Tuning an antibody against RibT

The target is RibT, a protein from Lactobacillaceae. The site is a loop running from a helix into a strand, along with neighbouring parts of the fold, and it mixes acidic, basic and hydrophobic side chains. The binder is an antibody Fv. Nothing here is measured: the structures and outcomes all come from computation.

Target sequence: MLVKYRDDYEKTTMGLLSFLPDFHNMKHLKAEMDWYTDGSGRQMYLWRNNHNQFTGVVGFELEDQFVLIRLLVLSPQERNDSTRKAILDAVAELFPEKRVMGTIATTPMIMRWRNIDGH

Starting antibody: VH: QVQLVQSGAEVKKPGASVKVSCKASGYTFIKYAINWMRQAPGQGLEWMGWILGVADTRTYADKFQGRVTFTLDTSISTAYMELSRLRSDDTAVYYCARTSRTRIGPYLKYWGQGTLVTVSS VL: DVVMTQSPLSLPVTLGQPASISCRSSQSLLESDGITLLHWYLQKPGQSPQLLIYLVSNRASGVPDRFSGSGSGTDFTLKISRVEAEDVGVYYCMQSTLKPKTFGQGTKLEIK

Here is the predicted structure of the unmutated complex.
């Protein structure tokens, strides 16, 4: 299930984001965290698995007609299509009047998600 | 089966308000937006906005901002559209429609039967 | 607001013959991922609109394969390969790519 980011999740979120090479640098990681909390159209959610563990982070921007997925990070043990499908399905359910879209970097994942099991 | 059943026809005088209901069944009511459209006699369709229960959010087309209010009663799975300060050019059939979606995007598949509102002096 | 312009507005057709309806938007409806939220509806006499085609070219469930949709950018077309008596009504295109959602003015199809 998706859980909206709160400040008491900061350490856990930073740990998950550090799976991305760009966020091995603490300055880059802190800047990323601040960017999501600095504006009203930017959100992070944590993914809580069936064992009540936070194993993923999804970050996105809200536009009038779409949700722009900027990042989706999974811990190694959950880094699979089934988990990505569950997360993106859950984002789509939060914003049923918006289209879920990707950046240049995330578009391949979004296109794959649209085609999993034929819808 | 997804179904939307609207309230019956109404006759109103200019300056009054009207409240049209749309009772939904066959799905989890708060998870899908209800859109409102209208169609004046002999005219095309016009989108008025939508309401979404799960996020407690609503959007109105600019033309109707300040005159239209969307509400929900989740206990009876019913959406309401209230239009105030009625004018004769508000005479129309009013429709509710539920958003449907693929992972590609949203569209409107399920429509209510329509509610005729007549505004005459 | 995006203006959707349909042509023709009145379409008399001989039973069994093809029909084609054009819909043009005042702005491009193409998104950066190649997706377009352009839909077609049929409103039969005395009925609410019913979905025929969604997302440019996908037939809704129960819609006969004689109906097809195509187009991109600003220009969209609904085709009926062989018109039947049950196809009588007003056809609307609708875009939901940009706010507010807007409909074409309608094309009335009649059997002549």
């Amino acid at each position: 299930m998706l859980v909206k980011y709160r400040d008491d999740y900061e350490k856990t979120t930073m740990g998950l984001l550090s799976f991305l090479p760009d966020f091995h640098n603490m300055k880059h990681l802190k800047a990323e965290m601040d960017w999501y909390t600095d504006g009203s159209g930017r959100q992070m959610y944590l993914w809580r698995n069936n064992h009540n563990q936070f194993t993923g982070v999804v970050g996105f921007e809200l536009e009038d007609q779409f949700v722009l997925i900027r990042l989706l990070v999974l811990s190694p043990q959950e880094r699979n299509d089934s988990t990505r499908k569950a997360i993106l399905d859950a984002v789509a359910e939060l914003f049923p009047e918006k289209r879920v879209m990707g950046t240049i970097a995330t578009t391949p994942m979004i296109m794959r998600w649209r085609n999993i099991d034929g819808h | 089966q997804v179904q939307l059943v609207q309230s019956g026809a109404e006759v109103k005088k200019p300056g009054a308000s009207v409240k049209v209901s749309c009772k939904a069944s066959g799905y989890t009511f708060i998870k899908y937006a209800i859109n409102w459209m209208r169609q004046a006699p002999g005219q095309g369709l016009e989108w008025m906005g939508w309401i979404l229960g799960v996020a407690d959010t609503r959007t109105y087309a600019d033309k109707f901002q300040g005159r239209v209010t969307f509400t929900l009663d989740t206990s009876i799975s019913t959406a309401y559209m209230e239009l105030s300060r009625l004018r004769s050019d508000d005479t129309a059939v009013y429709y509710c429609a539920r958003t449907s979606r693929t992972r590609i995007g949203p569209y409107l598949k399920y429509w209510g039967q329509g509610t005729l509102v007549t505004v005459s002096s | 607001d995006v203006v959707m312009t349909q042509s023709p507005l009145s379409l008399p057709v001989t039973l069994g013959q093809p029909a084609s309806i054009s819909c043009r938007s005042s702005q491009s409806l193409l998104e950066s991922d190649g997706i377009t939220l352009l839909h077609w509806y049929l409103q039969k006499p005395g009925q609410s609109p019913q979905l025929l085609i969604y997302l440019v070219s996908n037939r809704a469930s129960g819609v006969p394969d004689r109906f097809s949709g195509s187009g991109s950018g600003t220009d969209f077309t609904l085709k009926i390969s062989r018109v039947e008596a049950e196809d009588v009504g007003v056809y609307y295109c609708m875009q939901s790519t940009l706010k507010p959602k807007t409909f074409g003015q309608g094309t009335k199809l009649e059997i002549k």

Antibody residues are marked HC (heavy chain) or LC (light chain) and numbered sequentially along each chain. Unmarked residues belong to RibT. Each design is built on the best one so far, called the reference, and compared with it.

Is binding worse or better with LC L37K, which replaces a leucine resting against R99 of RibT? Far worse, the prediction says. The antibody can no longer be placed with confidence, so there are no new contacts to inspect. A likely cause is that lysine puts a positive charge beside a positive arginine.

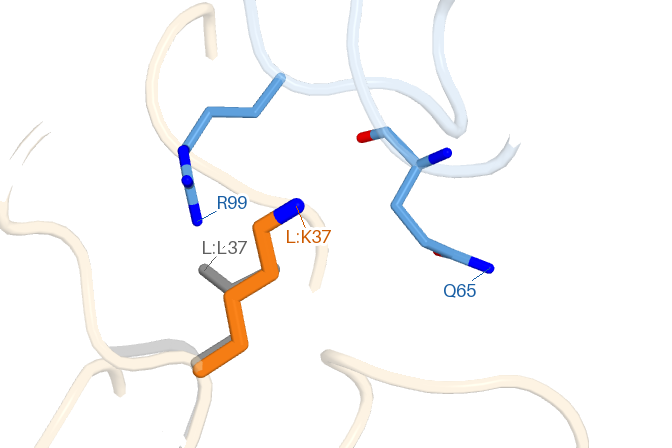
LC L37K laid onto the reference pose near Q65 and R99, with the old side chain gray, the new one orange and RibT residues blue. Here and below, any dashes link polar atoms that lie close in one sampled model; the text goes by what most predictions agree on, which may be fewer bonds.

HC G105 only grazes R99. Does HC G105W give RibT a stronger partner than the reference? No, a much weaker one is predicted, with no reliable bound arrangement. Tryptophan may be too bulky here, or the loop may need a backbone shape that glycine adopts most easily.

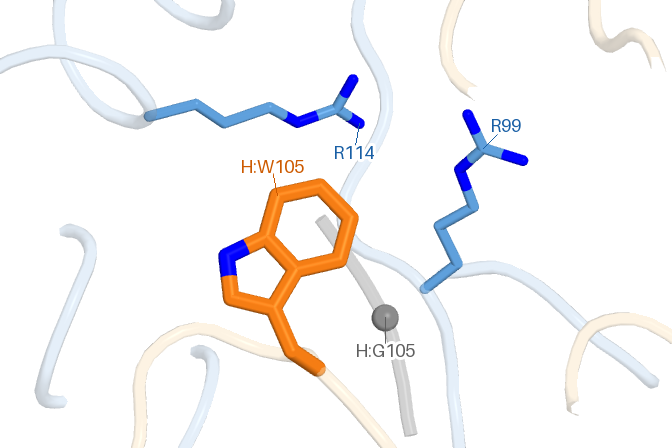
HC G105W, shown with R99 and R114 of RibT.

HC T57 has no lasting contact with the target. Is HC T57D worth making? Probably, yes: a gain in binding is predicted, and this design becomes the reference. The aspartate has no steady partner on RibT either, so the contacts do not explain the gain.

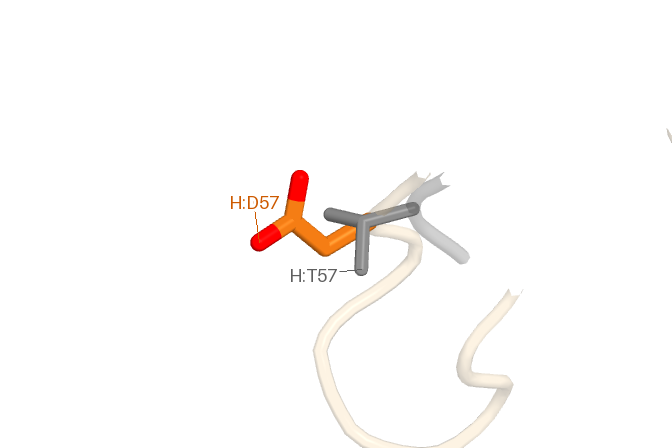
HC T57D, with no RibT residue near enough to be drawn.

LC E31 lies against R99, while LC D33 forms salt bridges with R99 and R114 and touches M101. Would LC E31Y + LC D33E hurt the antibody's grip? Yes, modelled binding weakens sharply, and no dependable complex emerges. The longer glutamate may misplace the charge between the two arginines, or the tyrosine may crowd R99. Either change could be responsible.

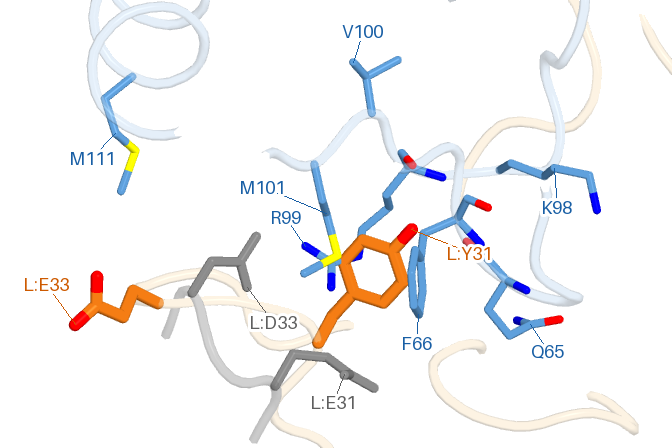
LC E31Y + LC D33E laid onto the reference pose, with nearby RibT residues including Q65, R99 and M101.

HC Y32 makes no steady contact, and HC V54 just reaches E93 and L94. If the budget covers only designs that improve binding, does HC Y32H + HC V54L qualify? It does: predicted binding goes up, and both changes carry forward. HC L54 now packs against E93 and L94, and elsewhere HC I104 settles against R114. The histidine still has no regular partner. Leucine's extra reach toward the helix is the plausible explanation, although this pair cannot separate the two effects.

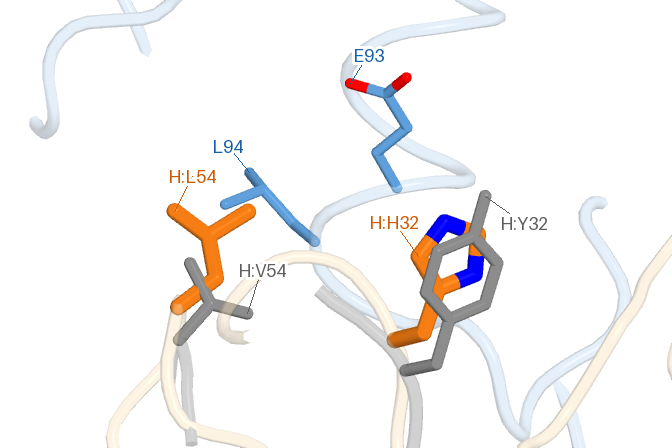
HC Y32H + HC V54L, shown with E93 and L94 of RibT.

HC R103 forms a salt bridge with D89 and lies against W113, R114 and K85, despite sharing the charge of that nearby lysine. Does HC R103I make the antibody a weaker binder? Yes, far weaker in the prediction, which finds no convincing placement. A short, branched, uncharged side chain cannot pair with D89, and it probably fits the surrounding residues poorly too.

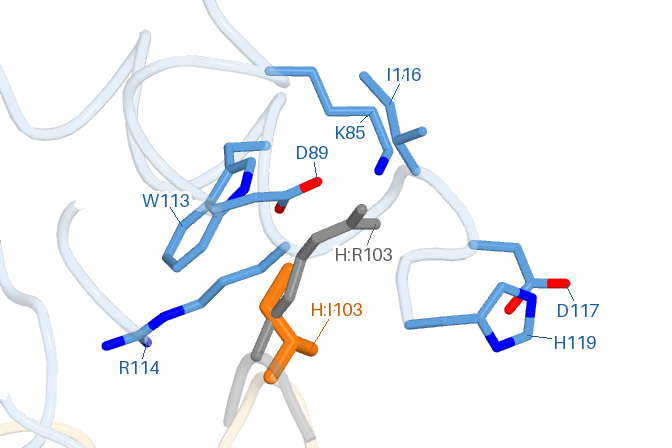
HC R103I, among RibT residues including K85, D89, W113 and R114.

Is binding worse or better with LC L98P, at a leucine that merely brushes Q65? Neither: computed binding is about the same, so the reference stays. Proline brushes Q65 just as lightly. Elsewhere, HC I104 trades its contact with R114 for a backbone hydrogen bond to R99, and LC E31 loses its packing and salt bridge with R99. These shifts may offset one another, or simply matter little.

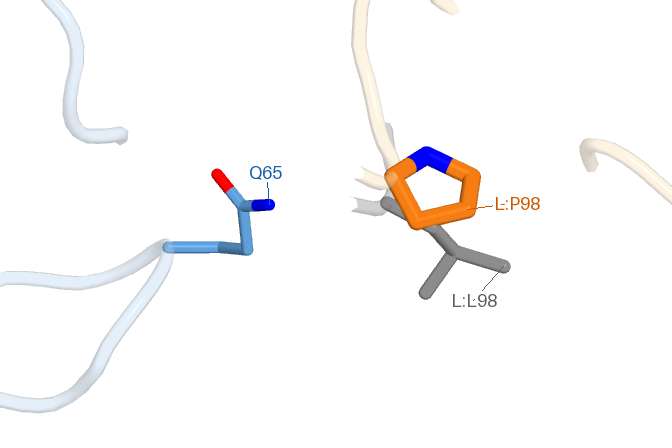
LC L98P, shown with Q65 of RibT.

HC L52 rests on P96, and LC K99 has only a glancing contact with Q65. Does HC L52N + LC K99Q give RibT a stronger partner? Yes, a far stronger one is predicted, and it becomes the reference. HC N52 keeps the P96 contact and adds a hydrogen bond to the backbone of L94, while LC Q99 only skims D64 and Q65. HC A55 now packs against L94 and F95, and the backbone of HC I104 bonds to R99, though LC E31 lets go of that arginine. Asparagine's small polar side chain may draw its loop closer to RibT, but the light chain change could also contribute.

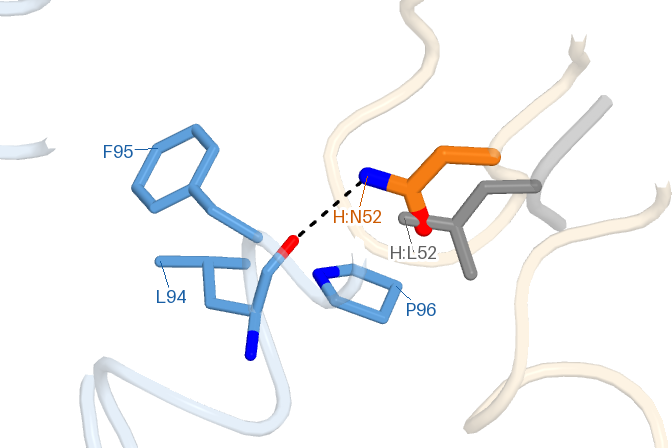
HC L52N, shown with L94, F95 and P96 of RibT.

HC L54 sits against E93 and L94, and LC L98 is at the very edge of Q65. Is HC L54V + LC L98N worth making? Probably not, as binding is predicted to fall. Valine keeps L94 but loses E93, and HC A55 slips off L94. LC N98 still hardly meets Q65, although LC Q99 gains a hydrogen bond to it. The result fits the idea that leucine's length helps at HC 54, though again a second change is involved.

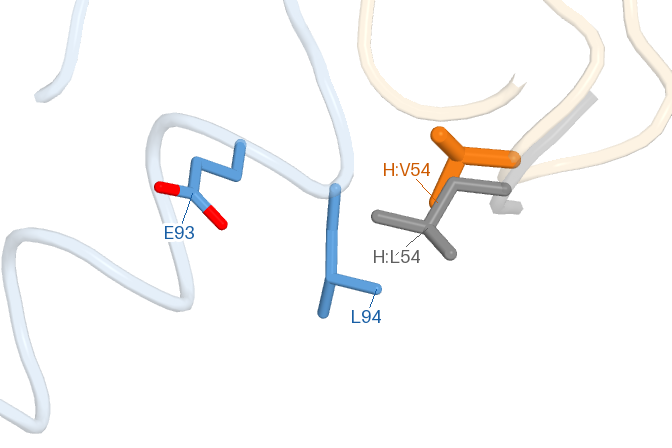
HC L54V, shown with E93 and L94 of RibT.

HC W50 lies against E97, and LC T97 bonds to Q65 through its own backbone. Would HC W50K + LC T97N hurt the grip? Yes, it is expected to weaken binding greatly. Yet the lysine keeps touching E97 and adds a salt bridge, and the asparagine preserves the backbone bond. LC E31 regains R99 and LC Q99 bonds to Q65, while HC A55 loses L94 and HC I104 loses its bond to R99. One reading is that a new charge pair cannot replace the broad, rigid surface of tryptophan.

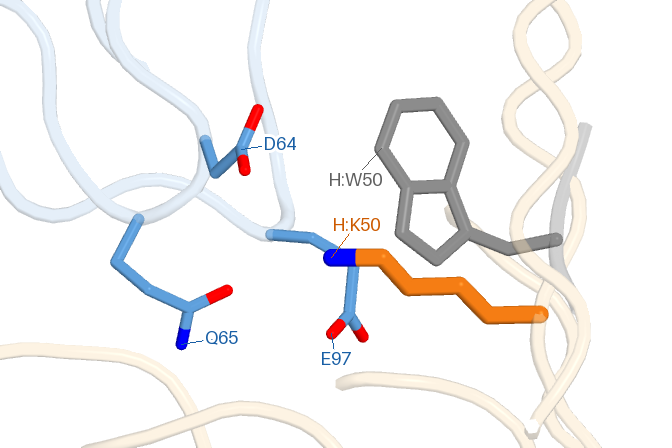
HC W50K, shown with D64, Q65 and E97 of RibT.

In the reference, HC W50 flanks E97 and HC A55 nestles against L94 and F95. Does HC W50K + HC A55V earn a place on a budget reserved for improvements? It doesn't: predicted binding goes down. The lysine again touches E97 and forms a salt bridge, while the valine meets F95 but not L94. Both designs with this lysine lose ground, which points to the missing tryptophan, though neither tests it alone.

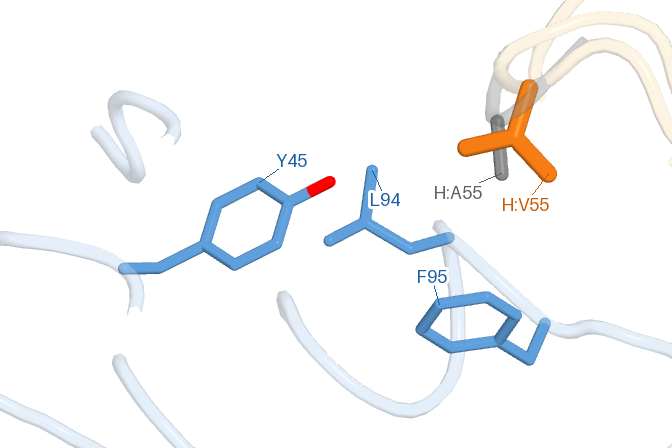
HC A55V, shown with Y45, L94 and F95 of RibT.

HC R103 pairs with D89, bonds to the backbone of W113 and lies along W113 and R114, while HC P106 rests on E97. Does HC R103K + HC P106R make a weaker binder? Yes, weaker as modelled. The lysine keeps the W113 and R114 contacts but pairs with D117 instead of D89. HC R106 leaves E97, touches R99 and bonds to the backbones of P96 and K98. HC R101 gains contact with E93 but loses its bond to F95, and both HC N52 and HC A55 lose their hold on L94. The new contacts seem to come at the expense of better ones.

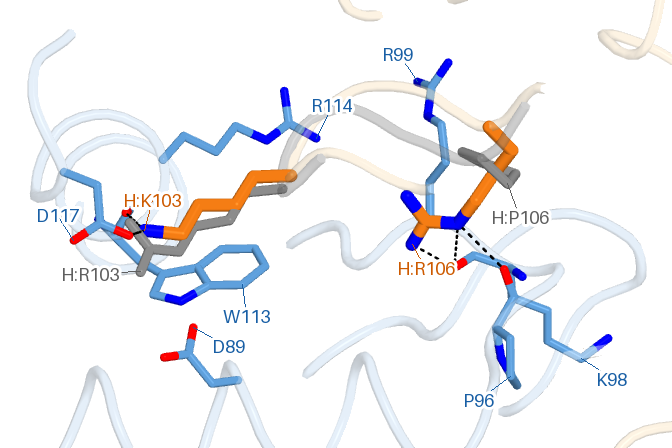
HC R103K + HC P106R, among RibT residues including D89, P96, K98, W113 and D117.

Is binding worse or better with HC G105R, at the glycine that scarcely reaches R99? Much worse, according to the prediction. The arginine finds no steady partner. HC I104 picks up W113 but loses its backbone bond to R99, HC R103 comes away from R114, and HC A55 from L94. Tryptophan and arginine both fare badly here, suggesting a problem of space or loop shape more than of charge alone.

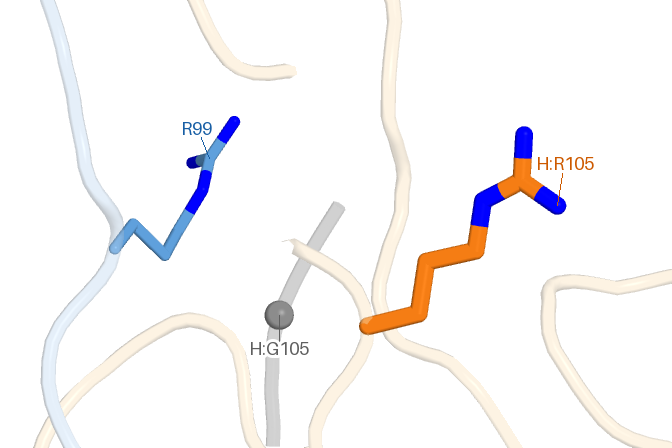
HC G105R, shown with R99 of RibT.

HC L54 covers E93 and L94, while LC D33 bridges R99 and R114 and touches M101. Does HC L54V + LC D33K give RibT a stronger partner? No, a far weaker one is predicted. The valine holds only L94. The lysine keeps M101 and bonds to the backbone of G102, but both salt bridges vanish. Nearby light chain residues gain contacts with M101, R99 and Q65, while HC A55 loses L94, and the backbone bonds from HC I104 to R99 and LC S96 to Q65 break. Reversing a charge beside two arginines is a likely cause, with the shorter valine possibly adding to the loss.

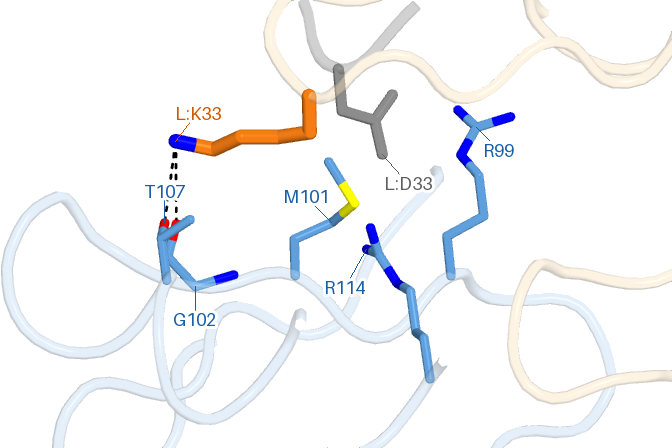
LC D33K, among RibT residues including R99, M101, G102 and R114.

The best design overall is the reference established by HC L52N + LC K99Q. Relative to the start it carries HC Y32H + HC L52N + HC V54L + HC T57D + LC K99Q. It is predicted to bind far better, and its interface is modelled with confidence.

Final antibody: VH: QVQLVQSGAEVKKPGASVKVSCKASGYTFIKHAINWMRQAPGQGLEWMGWINGLADDRTYADKFQGRVTFTLDTSISTAYMELSRLRSDDTAVYYCARTSRTRIGPYLKYWGQGTLVTVSS VL: DVVMTQSPLSLPVTLGQPASISCRSSQSLLESDGITLLHWYLQKPGQSPQLLIYLVSNRASGVPDRFSGSGSGTDFTLKISRVEAEDVGVYYCMQSTLQPKTFGQGTKLEIK

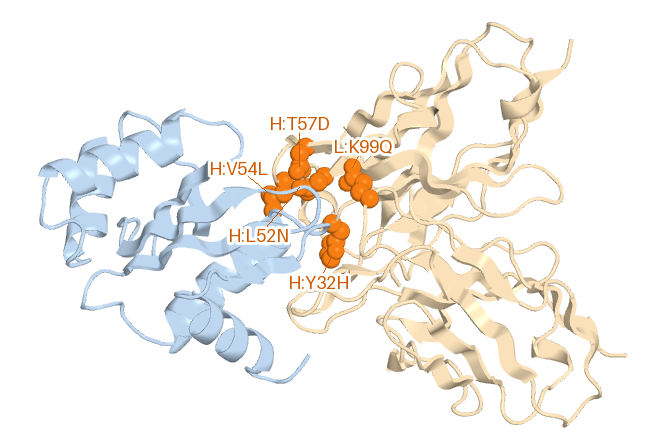
The whole final complex, with RibT pale blue, the antibody pale orange and the side chains that differ from the start as orange spheres.

The predictions favor a binder that closely surrounds the RibT loop at P96 and E97. HC N35 and HC T99 offer hydrogen bonds to E97, LC K101 supplies a positive charge, and HC W50 and HC P106 pack around it, while HC R101 bonds to the loop's backbone. Toward the helix, the favored combination is a small hydrogen bonding residue at HC 52, leucine at HC 54 and alanine at HC 55, with HC K31 pairing with E93.

Around that core, the predictions favor arginine at HC 103 to reach D89, aspartate at LC 33 to meet R99 and R114, and an uncharged leucine at LC 37. They argue against positive light chain residues beside R99, large side chains at HC 105 and, less certainly, giving up the tryptophan at HC 50 for an extra salt bridge.